# Fitting a helical minibinder to a bacterial carrier protein

How does a small protein cover a greasy patch edged with negative charge? That is the problem posed by this site on bacterial D-alanine–poly(phosphoribitol) ligase subunit 2, where methionines and isoleucines lie beside aspartates and glutamates. All structures and binding effects here are computed with a model, not measured.

Target sequence: MTIETQLISYFKDTLDADVAAGTPLIEQGIIDSMGVMELITFIEQAFGVEFDMDDMTAEKLGTVTAISRLIISKRGEA

Starting binder, 88 residues: PAFARRLLKVPGPRGRFLRRLVLVAAFLLNQVEEYRRAGDAAAPELREDKRDLAATLDLIERLFGTADSAVGRDVRLFIRYMRAERNA

Backbone model:
């Protein structure tokens, strides 16, 4: 299962939100301040990565594709 | 800043919770700054994000900011820094 597929399942399972890889998560209200905390927790546990202060931007967290790229970068998978 | 990065490395379950709150505060500040740069000062999203940032910083201060410790001092510096940046 791809990282993007796992993230799409997370949004469906946790937030009852049907999203695509490019859906603008912040602009559509799918991620708010509470949702960011839950998302960070899920990603660190599910993928074994750690977020940094520099990761906390709309550019890096605003779509499933962007989040997936961030996770891949942290895991060292090219 | 160095004090903020130290807060991301506090060990244990309490440190993990602090870390998550610090990261949320950083996200909210970046959102506030993006709305300011776009010149959309009347956006309801800006007002909501400012409110959420203030609440997050208040929570961090209540839970971690009164300790007589290096962590407590770093938290108080972080709160002062974040409040100043929010108001810039």
């Amino acid at each position: 299962m791809t990282i993007e597929t796992q993230l799409i399942s997370y949004f469906k399972d946790t937030l009852d939100a049907d999203v695509a890889a490019g859906t603008p998560l912040i602009e559509q209200g799918i991620i708010d301040s509470m949702g960011v905390m839950e998302l960070i927790t899920f990603i660190e546990q599910a993928f074994g990565v750690e977020f940094d202060m520099d990761d906390m931007t709309a550019e890096k967290l605003g779509t499933v594709t962007a989040i997936s790229r961030l996770i891949i970068s942290k895991r060292g998978e090219a | 800043p160095a004090f903020a990065r130290r807060l991301l490395k506090v060990p244990g379950p309490r440190g993990r919770f602090l870390r998550r709150l610090v990261l949320v505060a950083a996200f909210l500040l970046n959102q506030v700054e993006e709305y300011r740069r776009a010149g959309d000062a009347a956006a309801p999203e800006l007002r909501e994000d400012k409110r959420d940032l203030a609440a997050t910083l208040d929570l961090i201060e209540r839970l971690f900011g009164t300790a007589d410790s290096a962590v407590g001092r770093d938290v108080r510096l972080f709160i002062r820094y974040m409040r100043a940046e929010r108001n810039a």

The binder's second helix lies across the patch, with its first helix near target residues Asp52 to Asp54. Each variant is built on and compared with the template, the best design so far, which changes only when a variant outranks it.

## L23V

Q: Binder Leu23, on helix 2, nestles among target Ile40, Asp52, Met53 and Met56. Should we expect L23V to be a downgrade?

A: Yes, a predicted downgrade. Valine keeps the other partners but loses Met53, probably for lack of reach, and binder Arg5 loses its salt bridges.

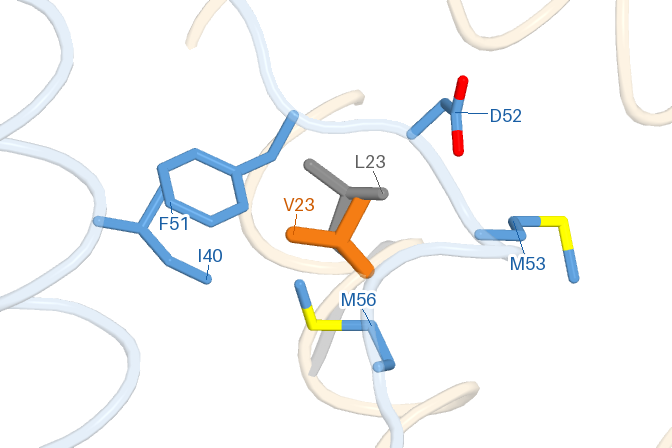
L23V, with the old side chain gray, the new one orange, and target Ile40, Phe51, Asp52, Met53 and Met56 blue. Throughout, dashed lines are the polar contacts of just the one model drawn; the text follows the consensus of the predictions, so the two can differ.

## L21Y+L23V

Q: Binder Leu21, on helix 2, rests against target Met37, and Leu23 occupies the hydrophobic patch. Does L21Y+L23V weaken or strengthen predicted binding?

A: It weakens it greatly, and no reliable pose emerges. Since L23V alone costs less, the bulky tyrosine probably adds to the damage.

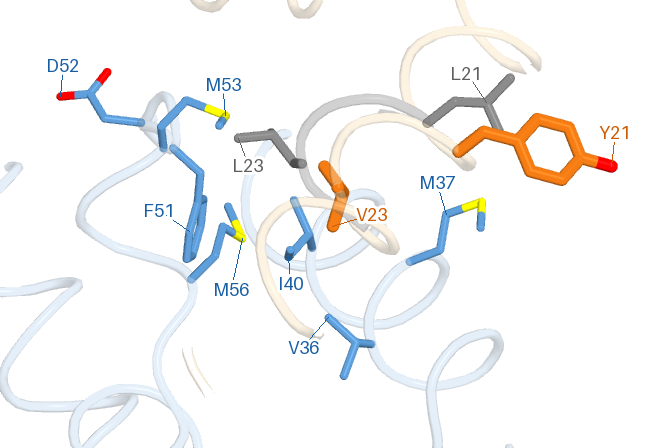
L21Y+L23V beside target Met37, Ile40, Met53 and Met56.

## R20K

Q: Binder Arg20, on helix 2, lies along target Met37 and Thr41. Is modelled binding gained or reduced with R20K?

A: Neither; it is about unchanged. Lysine keeps both contacts and hydrogen-bonds to Thr41, so one long cation apparently serves as well as another.

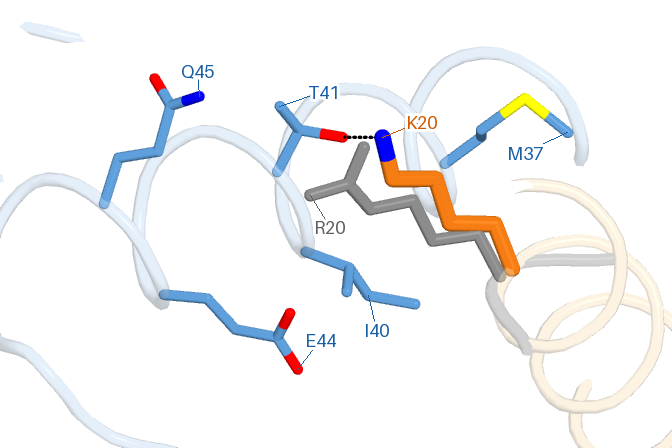
R20K near target Met37, Thr41 and Glu44.

## R5M+F17S

Q: Binder Arg5, on helix 1, forms salt bridges with target Asp52 and Asp54, while binder Phe17 grazes target Met37. What affinity change is expected for R5M+F17S?

A: None to speak of. Met5 only brushes target Met53, and Ser17 has no lasting partner. The lost bridges may be worth little because water competes for exposed charges.

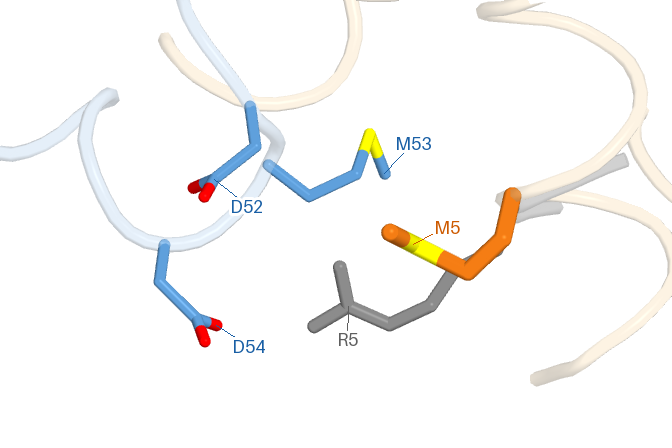
R5M beside target Asp52, Met53 and Asp54.

## E34D

Q: Binder Glu34, on helix 2, makes no consistent target contact. Should E34D count as a predicted step down?

A: No, essentially a lateral move. Aspartate keeps the charge and just reaches target Ala58, probably too lightly to matter.

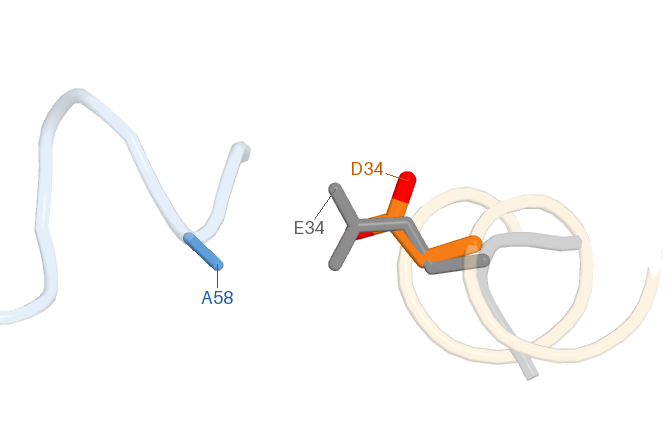
E34D near target Ala58.

## L8M

Q: Binder Leu8, on helix 1, leans on target Met53. Does L8M weaken or strengthen modelled binding?

A: It strengthens it, and L8M enters the template. Met8 lies against target Asp52, binder Leu23 adds target Phe51, and binder Arg20 pairs with target Glu44, although binder Arg5 loses its salt bridges. Flexible methionine may let the whole interface settle differently.

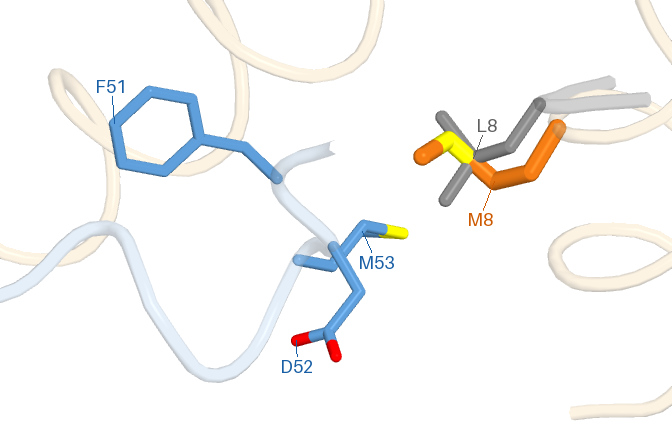
L8M beside target Phe51, Asp52 and Met53.

## R20D+L21N

Q: Binder Arg20 touches target Met37, Thr41 and Glu44, and binder Leu21 shares Met37. Is predicted binding gained or reduced with R20D+L21N?

A: Sharply reduced, with no dependable bound structure. Aspartate may repel Glu44, and polar asparagine may cover Met37 poorly, but their effects cannot be separated.

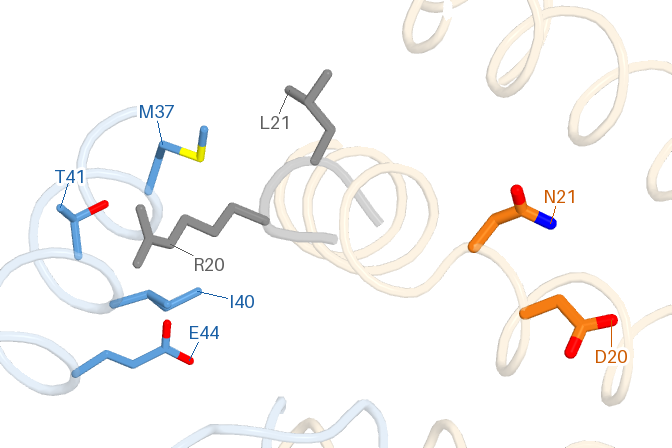
R20D+L21N laid onto the earlier design's pose, with target Met37, Ile40, Thr41 and Glu44.

## F17W

Q: In this template, binder Phe17 on helix 2 sits against target Met37. What is the expected affinity change for F17W?

A: Next to none. The larger ring only skims Met37, suggesting that this contact is peripheral.

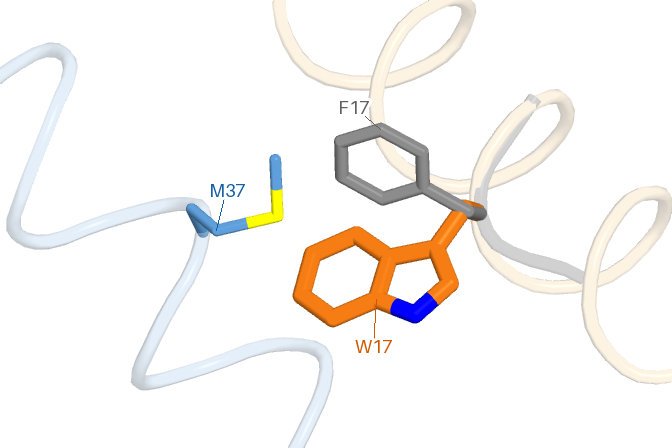
F17W beside target Met37.

## L28T

Q: Binder Leu28, on helix 2, covers target Ser33. Is L28T predicted to be a downgrade?

A: No, a sideways step. Threonine hardly reaches Ser33, but binder Val24 now contacts that serine and may compensate.

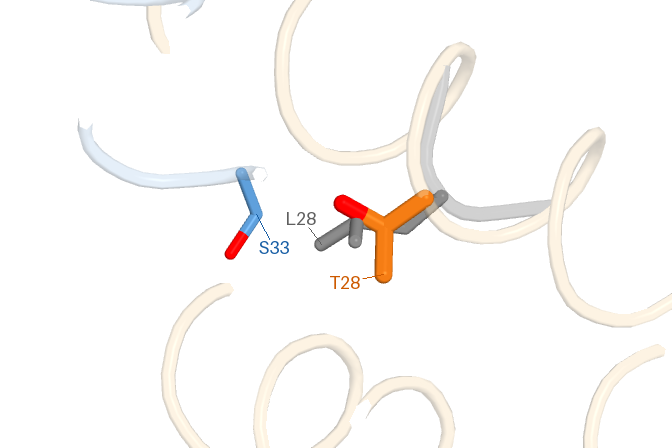
L28T beside target Ser33.

## V24I+D52T

Q: Binder Val24, on helix 2, meets target Met37, and the binder's own Asp52, on helix 3, hydrogen-bonds to target Ser33. Does V24I+D52T weaken or strengthen computed binding?

A: It weakens it. Neither new residue holds a target contact, and binder Leu23 loses target Ile40. Isoleucine's extra carbon could unseat the helix, though either substitution may be responsible.

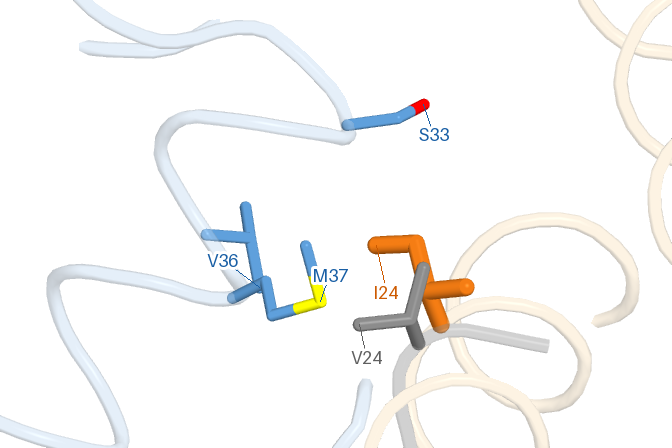
V24I near target Ser33, Val36 and Met37.

## L23M+Q31L

Q: Binder Leu23 contacts target Ile40, Phe51, Asp52, Met53 and Met56; farther along helix 2, Gln31 grazes target Ile26 and Ala58. Is predicted binding gained or reduced with L23M+Q31L?

A: Reduced. Leu31 settles against Ile26, but Met23 gives up target Asp52 and Met53. Methionine may fill this hollow less well than branched leucine, although the pair leaves the cause open.

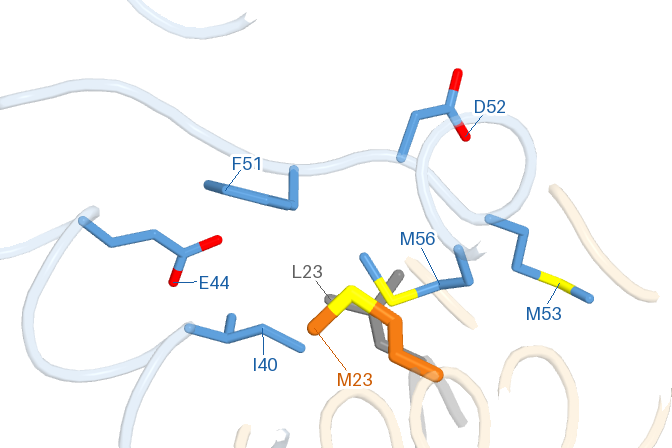
L23M among target Ile40, Phe51, Asp52, Met53 and Met56.

## N30Y+E34D

Q: On binder helix 2, Asn30 touches target Thr57 and Glu34 brushes target Ala58. What affinity change should we expect from N30Y+E34D?

A: None of note. Tyr30 lies over Thr57 and Ala58 and hydrogen-bonds to the latter's backbone, while Asp34 has no stable partner. Binder Arg19 loses its hydrogen bond to target Phe51, perhaps offsetting the gain.

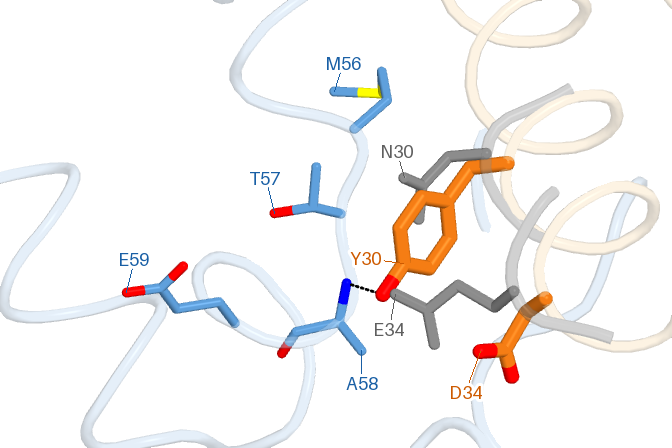
N30Y+E34D beside target Met56, Thr57, Ala58 and Glu59.

## D49A

Q: Binder Asp49, on helix 3, has no persistent contact with the target. Should we consider D49A a downgrade?

A: No, a predicted upgrade, and D49A joins the template. Alanine has no steady partner either, and binder Asp52 loses its hydrogen bond to target Ser33, so contacts do not explain the gain. Removing negative charge near an acidic target may help.

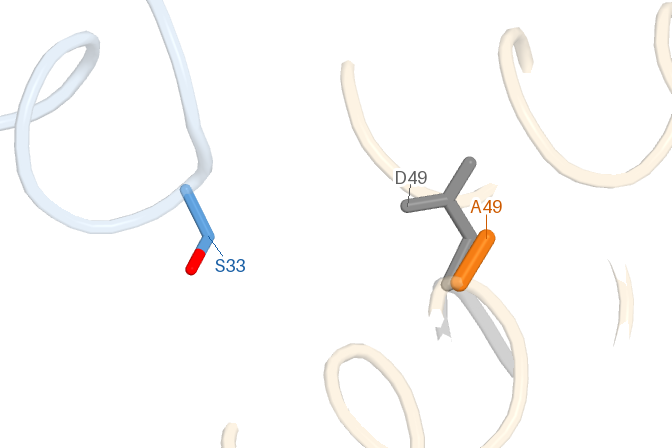
D49A shown with target Ser33.

## A4V+R20K

Q: Binder Ala4, on helix 1, just reaches target Met53, while binder Arg20 engages target Met37, Thr41 and Glu44. Does A4V+R20K weaken or strengthen predicted binding?

A: Neither; it holds steady. Val4 presses against Met53, while Lys20 makes only a hydrogen bond to Thr41. Small gains and losses may cancel.

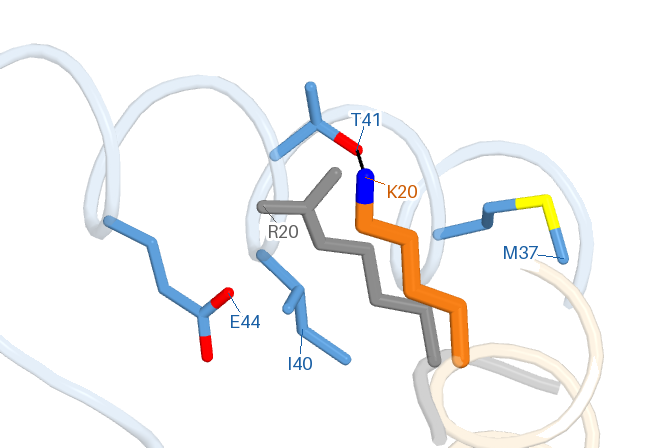
R20K with target Met37, Ile40, Thr41 and Glu44.

## R20V

Q: Binder Arg20 still spans target Met37 and Thr41 and forms a salt bridge with target Glu44. Is modelled binding gained or reduced with R20V?

A: Neither; it stays about level. Valine retains only Met37, which suggests that the salt bridge is dispensable.

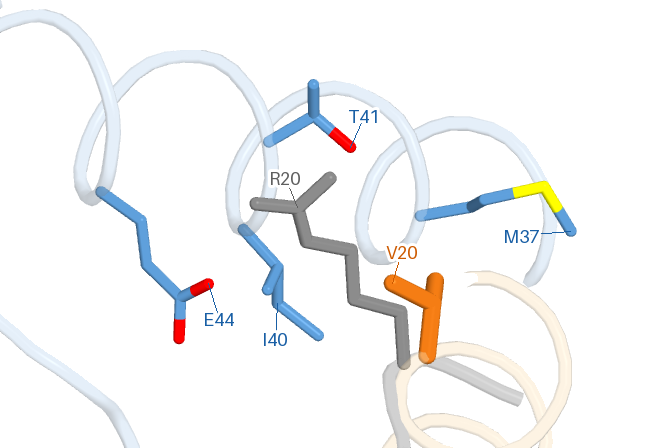
R20V near target Met37, Ile40, Thr41 and Glu44.

## R19K

Q: Binder Arg19, on helix 2, pairs with target Glu44 and hydrogen-bonds to the backbone of target Phe51. What is the expected affinity change for R19K?

A: None to speak of. Lysine keeps the salt bridge and drops the backbone bond, which seems to contribute little.

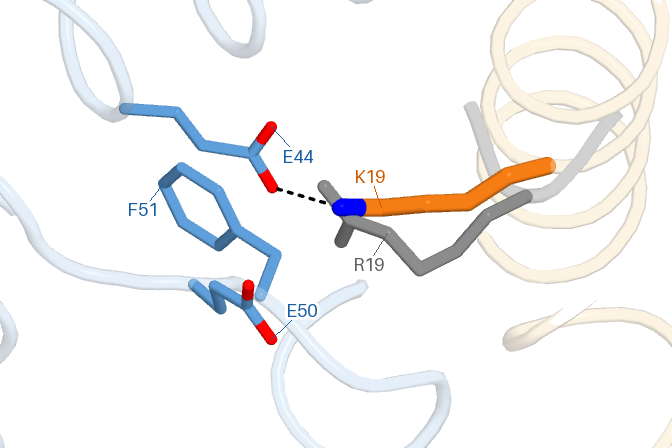
R19K beside target Glu44, Glu50 and Phe51.

## L23W

Q: Binder Leu23 remains surrounded by target Ile40, Phe51, Asp52, Met53 and Met56. Would L23W be a predicted downgrade?

A: Yes, a large one. The binder can no longer be placed with confidence, plausibly because the rigid indole is too big for the hollow.

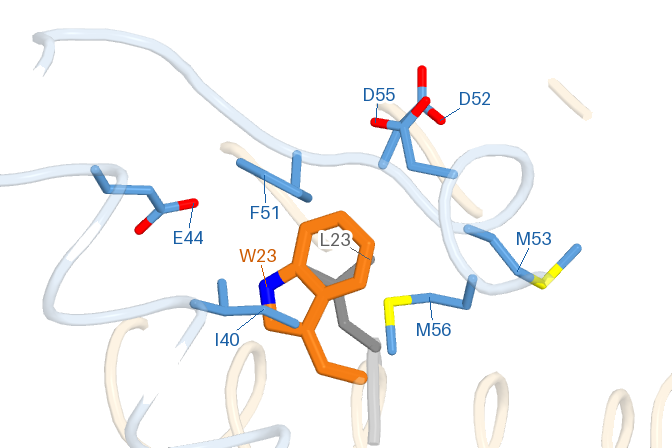
L23W among target Ile40, Phe51, Asp52, Met53 and Met56.

## Q31R+E34D

Q: Binder Gln31 lightly touches target Ile26 and Ala58, and binder Glu34 also grazes Ala58. Does Q31R+E34D weaken or strengthen computed binding?

A: It strengthens it, and both substitutions enter the template. Arg31 rests on Ile26, while Asp34 remains marginal. Binder Val24 and Phe27 add target Val36 and Ile31 respectively, and binder Asn30 hydrogen-bonds to the Ala58 backbone. E34D alone is neutral on an earlier template, so arginine, with its long stem and positive charge, is the likelier contributor, though it is untested alone.

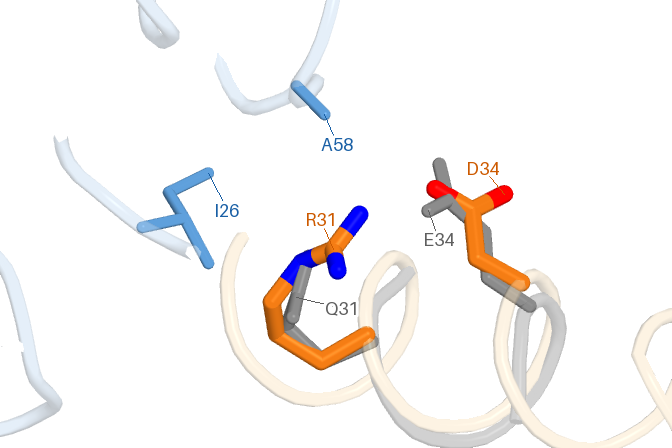
Q31R+E34D beside target Ile26 and Ala58.

## R19K on the current template

Q: Binder Arg19 still holds target Glu44 and the backbone of target Phe51. Is predicted binding gained or reduced with R19K here?

A: Neither; it is essentially unchanged. Lysine again keeps only the salt bridge, so either cation appears sufficient.

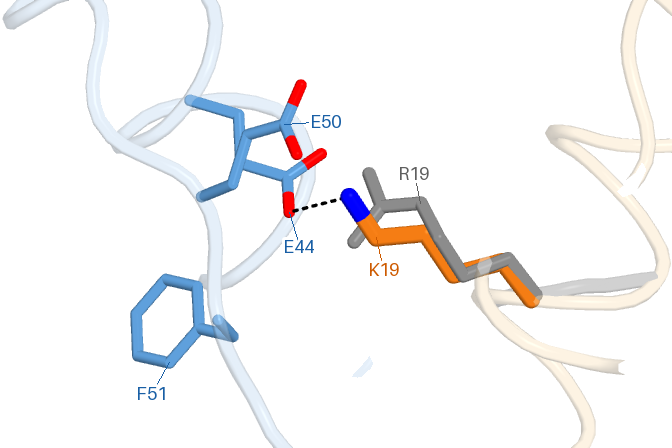
R19K with target Glu44, Glu50 and Phe51.

## What this target wants from a binder

The best design carries L8M+Q31R+E34D+D49A. It ranks far above the start in predicted binding, and its interface is modelled with confidence.

Final sequence: PAFARRLMKVPGPRGRFLRRLVLVAAFLLNRVEDYRRAGDAAAPELREAKRDLAATLDLIERLFGTADSAVGRDVRLFIRYMRAERNA

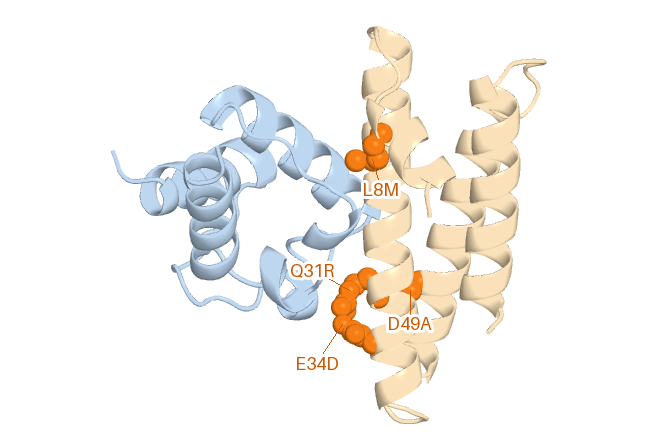
The final complex, with the target pale blue, the binder pale orange, and side chains that differ from the start as orange spheres.

The predictions favor a closely fitted hydrophobic face on binder helix 2. At its center is Leu23, which contacts target Ile40, Phe51, Asp52, Met53 and Met56; every variant with valine, methionine or tryptophan there fares worse. Binder Leu21 and Val24, over target Met37, also seem worth keeping, though that evidence comes from paired substitutions. Binder Ala26 and Phe27 extend the face over target Met56 but are never varied.

Around this core, the predictions favor flexible methionine at binder position 8, small uncharged alanine at 49, and arginine at 31 together with aspartate at 34. Position 19 accepts either arginine or lysine opposite target Glu44, and position 20 accepts arginine, lysine or valine. Binder positions 4, 5, 17, 28 and 30 tolerate the substitutions tried, so an extra contact or salt bridge at the rim is no guarantee of better predicted binding.

The predictions argue against reshaping binder position 23 and, more tentatively, against a polar or bulky aromatic residue at 21, an acid at 20, or enlarging Val24 while replacing binder Asp52.